The target is an HPt domain-containing protein from Eubacteriales, possibly a single domain of it.

Target sequence: MQRTDRAAFGISDFYEAVGGDLDEVIDRLEDLDMVKENLLDFSEDTAYAELTENLRKNDSKDAFRAAHTLKGICYTFGIGRLGDSAAAICEELRRGAFPTGEMTERLTKEYDLVIRAIGRLRDGR

Starting binder sequence: MRPEIRRLLEKARREAERAYEAFEREYDGSGELPEASKKHLRIVRSYFREAARLSDDPRRYRAIVSYVDIILAFPMAPERQLERLMAKIDELLA

In silico complex, binder last:
Amino acid sequence: MQRTDRAAFGISDFYEAVGGDLDEVIDRLEDLDMVKENLLDFSEDTAYAELTENLRKNDSKDAFRAAHTLKGICYTFGIGRLGDSAAAICEELRRGAFPTGEMTERLTKEYDLVIRAIGRLRDGR
Amino acid sequence: MRPEIRRLLEKARREAERAYEAFEREYDGSGELPEASKKHLRIVRSYFREAARLSDDPRRYRAIVSYVDIILAFPMAPERQLERLMAKIDELLA
């Protein structure tokens, strides 16, 4: 049986890992279990996949919509680093430009960080 | 709980169930909530806003308003989100 000397990975650890703001989210929801369940729901959301697919297809309207959605979800749940990367892409698309390779690499890096942290939250490890 | 607040929560509970029933009937797998579900959710929100206004400790009711707003804006897992909403209202009524 696993010993408990390995600290459980909880909501506070998640926000630390992603550089986010738990206090703002808990002020809204007042319930740590609700925060956790919504973060688990985020891992199933399609906005990131839609953003990357529509950028690949050069579909700026649908890419903008996906970036705007991803930004909104991230800021709502206090995931500001990923949110900022989505916002930067959203702004370029609003201006009629496509994001640079650096911007899309940053988006992917920040998204992977969040998804890995959600996985740890789900497993409690 | 004040009787008038309890009555608002009971009305909200029925509207949350109607939102779920509309979801079961009309959901097409797109990830978007049916319009009927959204209409019932807005009514849930209205009842909870009123409960918060009447209460000496409105935090619990405002949290439900916030959660309804999240479901309306970001239906990431809409069936689970609606079930959680009903469960939270039931906890308040218990």

Every structure and binding effect described here was predicted by computation, and none was measured.

The first candidate was Ser66Asn, in helix 3 of the binder, where the serine only grazed the target's Arg28 and Leu29. The mutation was predicted to be neutral, and the starting binder remained the working design. The asparagine lay against Arg28 and hydrogen-bonded to its backbone, but a salt bridge from binder Glu32 to target Arg65 disappeared, so gain and loss may have cancelled.

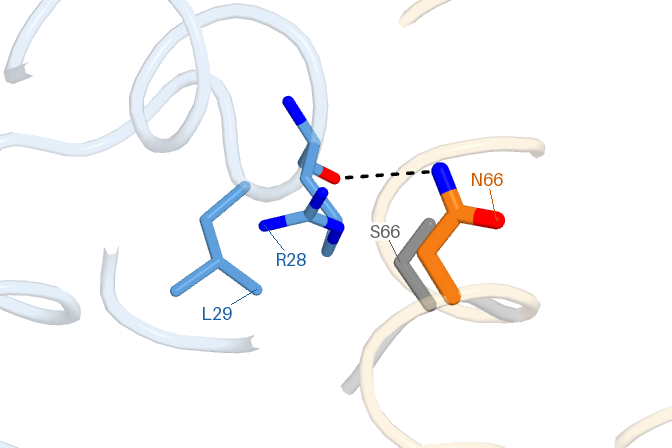
Ser66Asn beside target Arg28 and Leu29, with the old side chain in gray, the new one in orange and the target's residues in blue. These views use one predicted model apiece and draw its polar contacts as dashes; only those that persist from model to model count as bonds in the text.

Phe74Val changed a binder loop residue whose ring rested on Gly72 and Ile73 of a target helix. Predicted affinity fell sharply, and no reliable complex was modelled. Glycine has no side chain and leaves a flat patch on a helix, which a broad ring can probably cover much better than a short, branched valine.

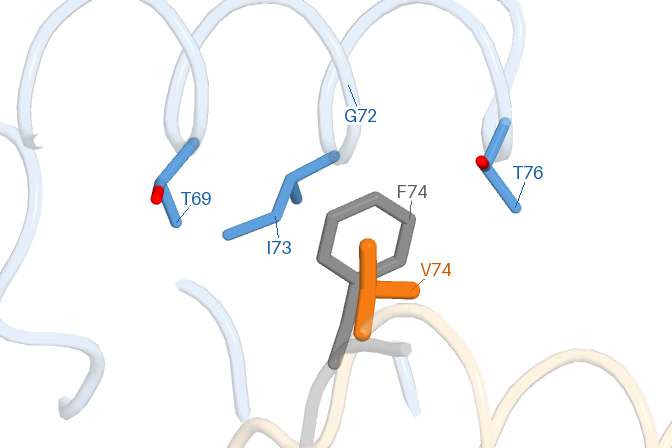
Phe74Val with target Thr69, Gly72, Ile73 and Thr76.

In binder helix 4, Arg84Ser replaced an arginine that leaned on the target's Glu37 and formed a salt bridge with Asp41. Predicted affinity was about unchanged, and the mutation was not kept. The serine hydrogen-bonded to Glu37, while binder Glu32 lost its salt bridge and binder Tyr67 left target Leu29. A positive charge at position 84 was apparently dispensable in this setting.

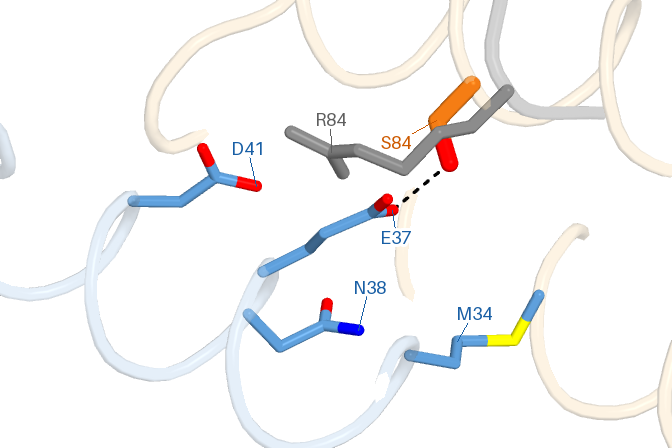
Arg84Ser with target Met34, Glu37, Asn38 and Asp41.

Met76Asn altered the binder loop where methionine nestled among the target's Asp41, Phe42, Asp45, Ile73 and Phe77. This candidate was predicted to bind far worse and had no dependable docked structure. The phenylalanines and isoleucine make that site largely hydrophobic, and a shorter, polar amide would probably fill it poorly while paying to shed its water.

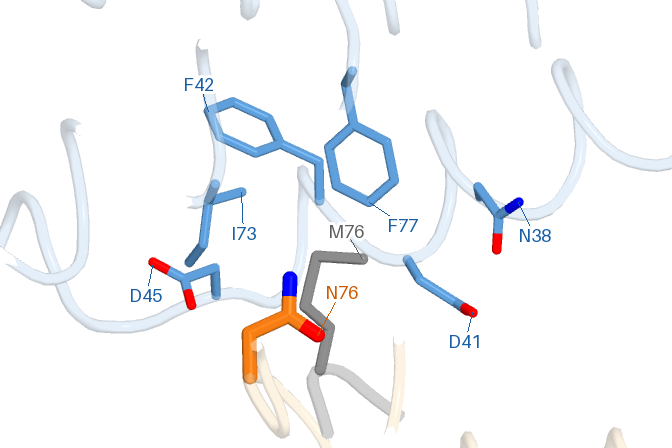
Met76Asn with target Asn38, Asp41, Phe42, Asp45, Ile73 and Phe77.

Arg84Lys exchanged the arginine facing the target's Glu37 and Asp41 for another basic residue. The mutation was predicted to be strongly deleterious, leaving the binder's placement uncertain. The contacts do not explain why lysine failed where serine was tolerated, but keeping the charge was evidently not enough.

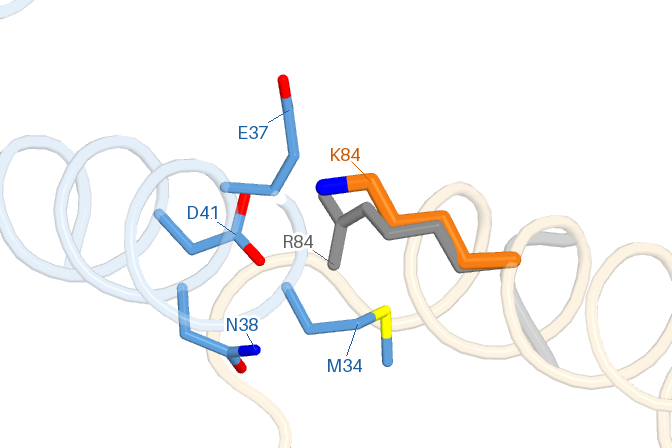
Arg84Lys, laid onto the earlier design's pose, with target Met34, Glu37, Asn38 and Asp41.

Next came Ala77Lys, at a binder loop position that touched only the target's Asp41. The candidate was superior by the score and became the working design. The lysine lay along Asp41 and Glu44 and formed a salt bridge with Glu44, suggesting that a long, positive side chain suited this acidic stretch. Elsewhere, binder Arg59 gained a salt bridge to target Glu30 and binder Arg84 reached target Met34, although the Glu32 salt bridge was lost.

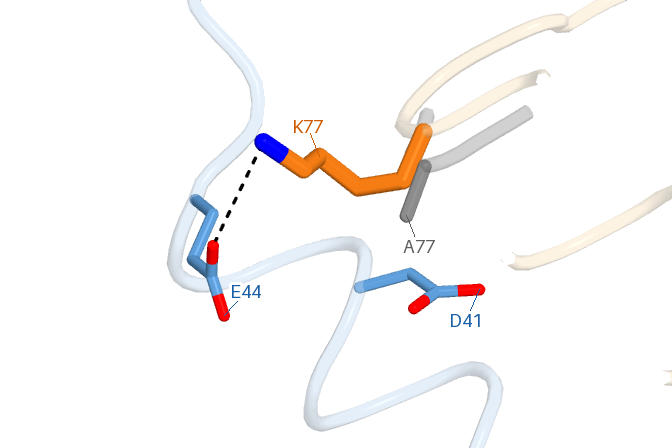
Ala77Lys with target Asp41 and Glu44.

Ser66Asn/Ala73Asp/Met86Leu combined changes in binder helices 3 and 4. In the working design, Ser66 now touched the target's Arg28 and hydrogen-bonded to its backbone, while binder Ala73 and Met86 had no persistent target contact. Predicted affinity rose, and all three mutations were carried forward. Asn66 made the same contacts as the serine, Asp73 and Leu86 remained without steady partners, and binder Met76 added a contact with target Asn38. The contacts offered little explanation for the gain, and no single mutation could be credited.

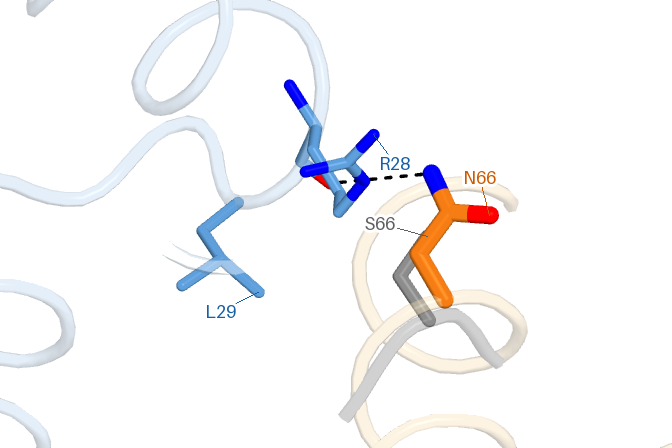
Ser66Asn with target Arg28 and Leu29.

Arg80Tyr replaced the arginine in binder helix 4 that formed salt bridges with the target's Asp41 and Glu44. The result was much inferior by the score. Tyrosine barely reached Asp41, so the likely problem was a bulky ring that supplied no polar interaction with either carboxylate.

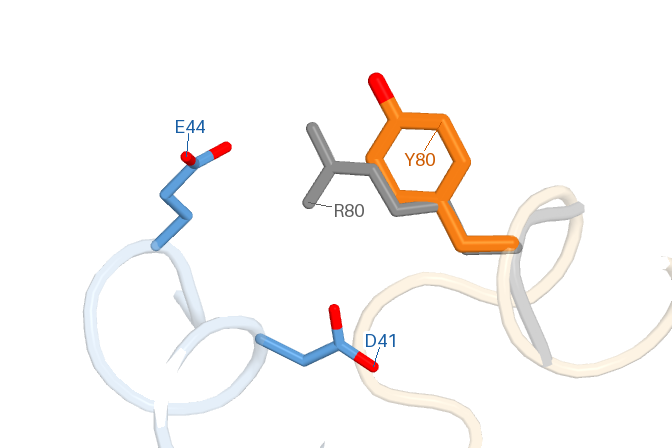
Arg80Tyr with target Asp41 and Glu44.

With Ala63Asp, the change fell on a small residue of binder helix 3 that sat against the target's Leu29 and Glu30. Predicted affinity dropped steeply. The aspartate hydrogen-bonded to the backbone of target Glu30 and Asp31, but brought its negative charge close to that of Glu30. Binder Tyr67 also lost target Leu29, and binder Arg84 lost target Met34. Repulsion and poorer packing probably outweighed the new hydrogen bonds.

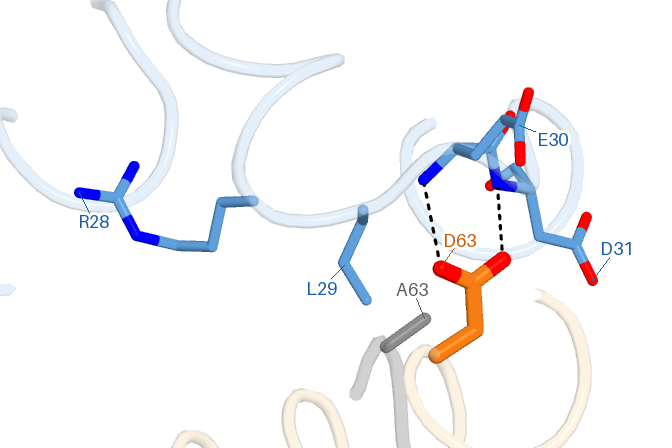
Ala63Asp with target Arg28, Leu29, Glu30 and Asp31.

Met76Ile/Lys77Gln/Arg84His involved the methionine in the target's hydrophobic site, the lysine paired with target Glu44, and the arginine that now touched target Met34 and bridged to Glu37 and Asp41. The candidate was predicted to bind much worse. Ile76 kept most of the methionine's partners but missed Asn38 and Phe42. Gln77 and His84 made hydrogen bonds, to the Glu44 backbone and to Asp41 respectively, in place of salt bridges. New contacts from binder Tyr67 to target Asn38 and binder Arg80 to target Asp41 did not compensate. Shallower packing and lost charge could both have contributed.

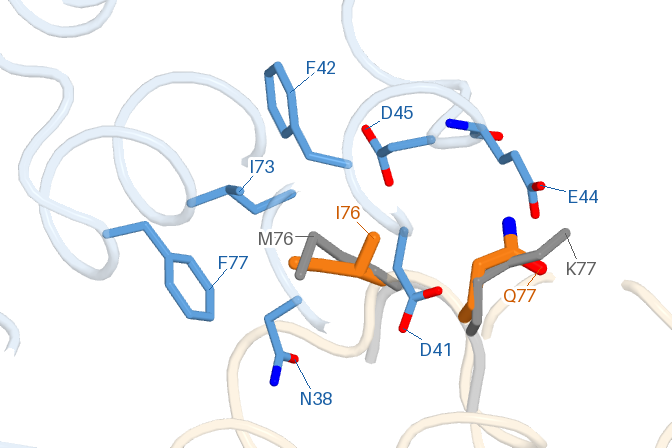
Met76Ile and Lys77Gln with target Asn38, Asp41, Phe42, Glu44, Asp45, Ile73 and Phe77.

Phe74Arg returned to the binder ring that covered the target's Gly72 and Ile73. It was predicted to be highly deleterious. Arginine touched the same residues, but binder Met76 lost target Asp45 and binder Arg84 lost target Met34. A flexible, charged chain was probably a poor cover for this nonpolar patch, even though it could reach it.

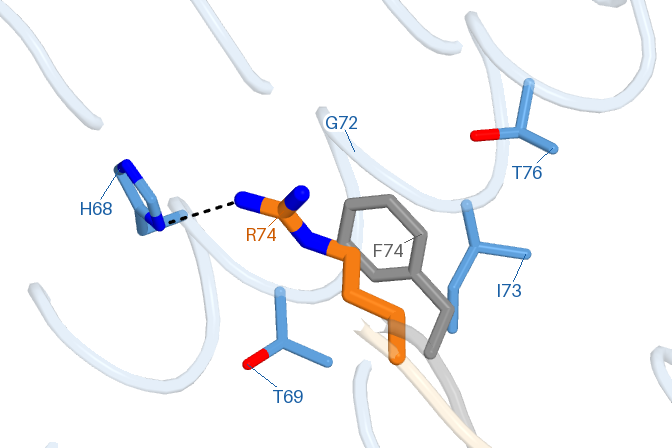
Phe74Arg with target His68, Thr69, Gly72, Ile73 and Thr76.

Phe74His put a different ring at the same position over target Gly72 and Ile73. Predicted affinity fell, though less than with valine or arginine. Histidine preserved both contacts. Together, these variants suggested that a flat ring helped here, and that the larger, more hydrophobic ring of phenylalanine helped most.

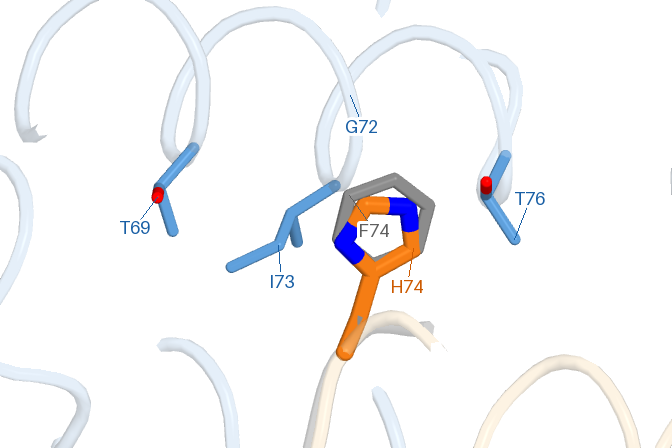
Phe74His with target Thr69, Gly72, Ile73 and Thr76.

In Ile70Gln/Gln81Met/Arg84Glu, the isoleucine of binder helix 3 had packed against the target's Leu29, Thr76 and Phe77. In helix 4, Gln81 had only brushed target Asn38 and Asp41, and Arg84 had paired with Glu37 and Asp41. This candidate was far inferior by the score and yielded no trustworthy binding mode. A polar group on a hydrophobic surface and an acid facing other acids were both plausible causes, but the mutations' effects could not be separated.

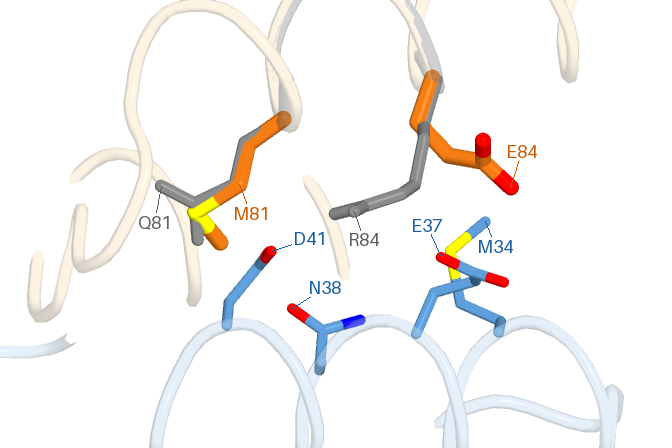
Arg84Glu and Gln81Met, laid onto the earlier design's pose, with target Met34, Glu37, Asn38 and Asp41.

Arg80Asn shortened the binder side chain that bridged to target Asp41 and Glu44. It was predicted to be about neutral, and the arginine stayed. Asparagine hydrogen-bonded to Asp41, while binder Met76, Lys77 and Arg84 lost packing against target Asp41, Glu44 and Met34, respectively. Set beside the tyrosine result, this suggested that a polar contact with Asp41 mattered more at position 80 than the charge itself.

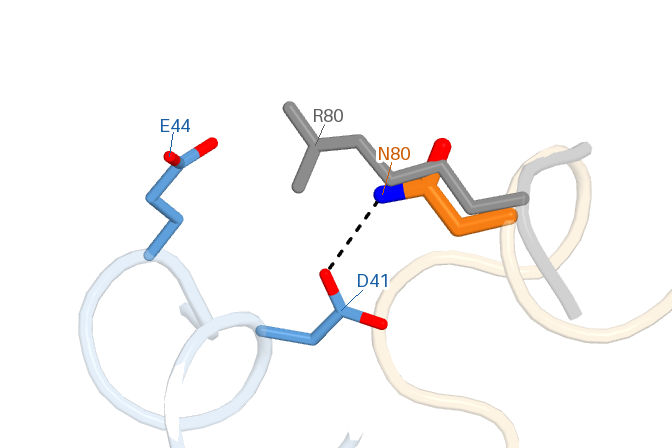
Arg80Asn with target Asp41 and Glu44.

Met76Lys placed a basic residue where the binder's methionine touched the target's Phe42, Ile73 and Phe77, along with Asn38, Asp41 and Asp45. Predicted affinity plunged, and the complex could not be modelled with confidence. Lysine resembles methionine in reach, and the nearby aspartates might seem inviting. As with asparagine, however, the cost of burying a polar tip among hydrophobic residues probably dominated.

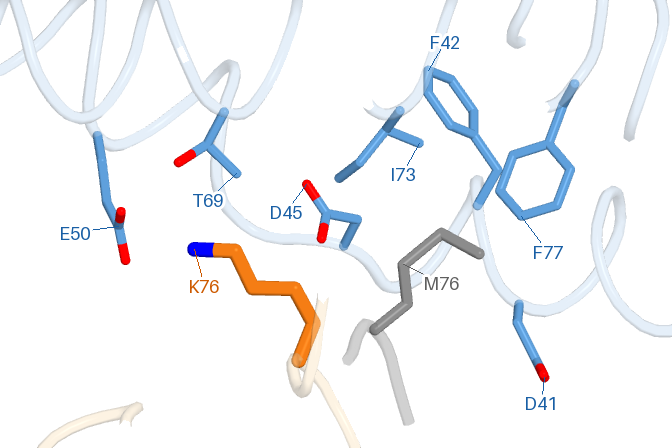
Met76Lys with target Asp41, Phe42, Asp45, Glu50, Thr69, Ile73 and Phe77.

Arg84Tyr introduced a ring in place of the binder arginine that contacted target Met34, Glu37 and Asp41. The candidate was predicted to bind far worse. Tyrosine instead lay against Asp31 and Met34 and hydrogen-bonded to Asp31. Binder Phe74 gained target Thr69, but binder Arg80 lost its salt bridge to target Glu44, and binder Tyr67 and Lys88 lost target Leu29 and Met34, respectively. The ring may have disturbed its neighbours. Of the residues tried alone here, only arginine and serine were seen to engage Glu37, and they fared best.

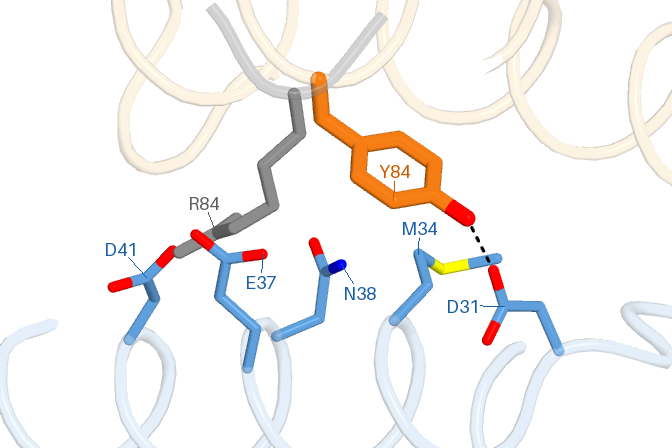
Arg84Tyr with target Asp31, Met34, Glu37, Asn38 and Asp41.

Ile70Met/Phe74Ser/Met76Lys changed the binder's hydrophobic cluster, which together covered target Leu29, Phe42, Gly72, Ile73, Thr76 and Phe77. The combination was predicted to be severely deleterious and produced no credible docked arrangement. Met76Lys had done as much alone, and losing the ring at position 74 probably did not help. Nothing could be concluded about Ile70Met by itself.

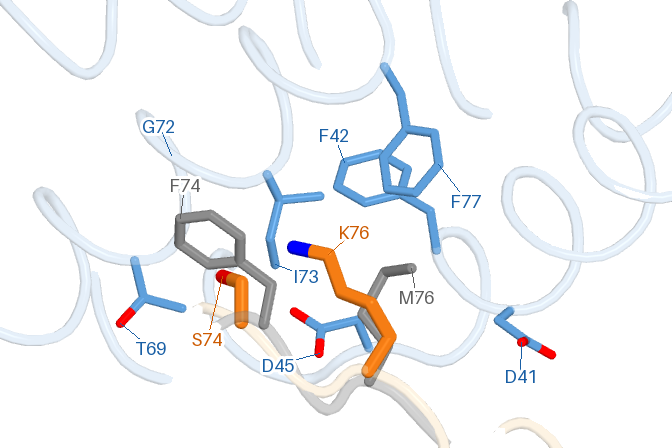
Met76Lys and Phe74Ser, laid onto the earlier design's pose, with target Asp41, Phe42, Asp45, Thr69, Gly72, Ile73 and Phe77.

Tyr67Asn replaced a ring in binder helix 3 that rested on the target's Leu29 and Met34. Predicted affinity rose substantially, and this candidate became the working design. Asn67 touched only Met34, but its neighbours found new partners. Binder Arg62 packed against target Glu30 and formed a salt bridge with it, and binder Asn66 added a hydrogen bond to the backbone of target Leu29. Meanwhile, binder Ala63 left Leu29 and Glu30, and Asn66 no longer packed against Arg28. Removing the bulky ring may have let the helix settle differently against this part of the target, so the benefit was probably indirect.

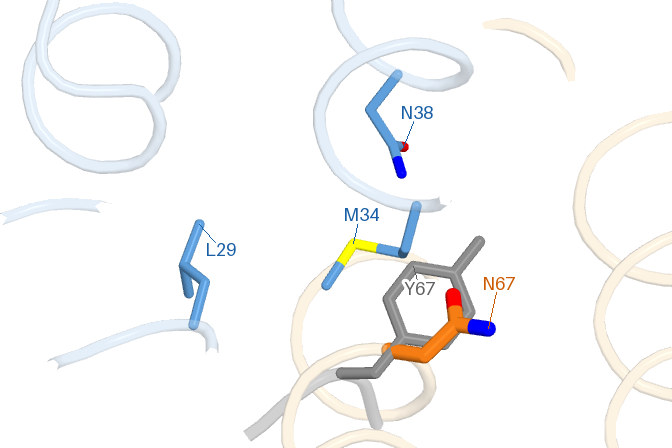
Tyr67Asn with target Leu29, Met34 and Asn38.

Phe74Tyr/Arg80Ala/Lys88Glu altered the ring now covering target Gly72, Ile73 and Thr76, the arginine paired with target Asp41 and Glu44, and a helix 4 lysine paired with target Asp31. The candidate was greatly inferior by the score. Tyr74 kept Gly72 and Ile73 but lost Thr76, Ala80 had no lasting target contact, and Glu88 set a negative charge near Asp31. Lost attraction and added repulsion probably both counted, though no single mutation could be blamed.

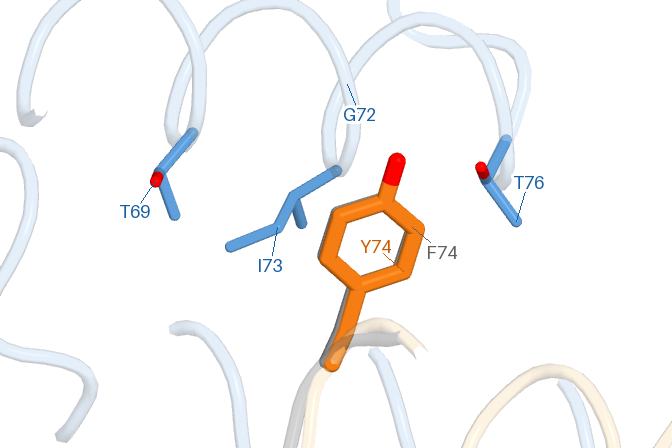
Phe74Tyr with target Thr69, Gly72, Ile73 and Thr76.

The best design overall was therefore the one produced by Tyr67Asn, carrying Ser66Asn/Tyr67Asn/Ala73Asp/Ala77Lys/Met86Leu relative to the start. It was predicted to bind far better than the starting binder, and its interface was modelled with confidence.

Final binder sequence: MRPEIRRLLEKARREAERAYEAFEREYDGSGELPEASKKHLRIVRSYFREAARLSDDPRRYRAIVNNVDIILDFPMKPERQLERLLAKIDELLA

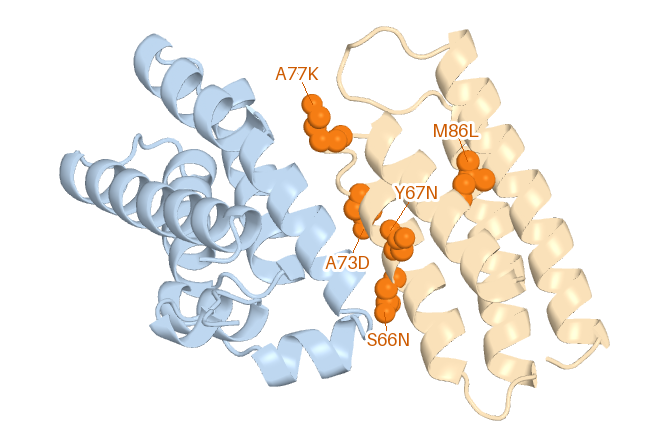
The whole final complex, with the target in pale blue, the binder in pale orange and the side chains that differ from the start as orange spheres.

Against this target, the predictions favored a hydrophobic centre on the binder. Position 76 called for a long, unbranched, nonpolar side chain, methionine, reaching the target's Phe42, Ile73 and Phe77. Position 74 called for a flat, hydrophobic ring, phenylalanine, over target Gly72 and Ile73. Binder Ile70 completed the cluster against target Met34, Thr76 and Phe77, although it was never varied alone.

Around that centre, the predictions favored basic or hydrogen-bonding residues facing the target's acids. Binder Lys77 paired with target Glu44, Arg80 with Asp41 and Glu44, Arg84 with Glu37 and Asp41, Lys88 with Asp31, and Arg62 with Glu30. Not every charge was essential, since asparagine at 80 and serine at 84 were each tolerated. In helix 3, the smaller asparagine was strongly preferred to tyrosine at 67, with Asn66 hydrogen-bonding to the backbone of target Arg28 and Leu29.

The predictions argued against polar or charged residues at binder positions 74 and 76, a short branched residue at 74, tyrosine at 80 or 84, and even the conservative lysine at 84. They also disfavored acidic side chains close to the target's own acids, most clearly at binder position 63 beside target Glu30.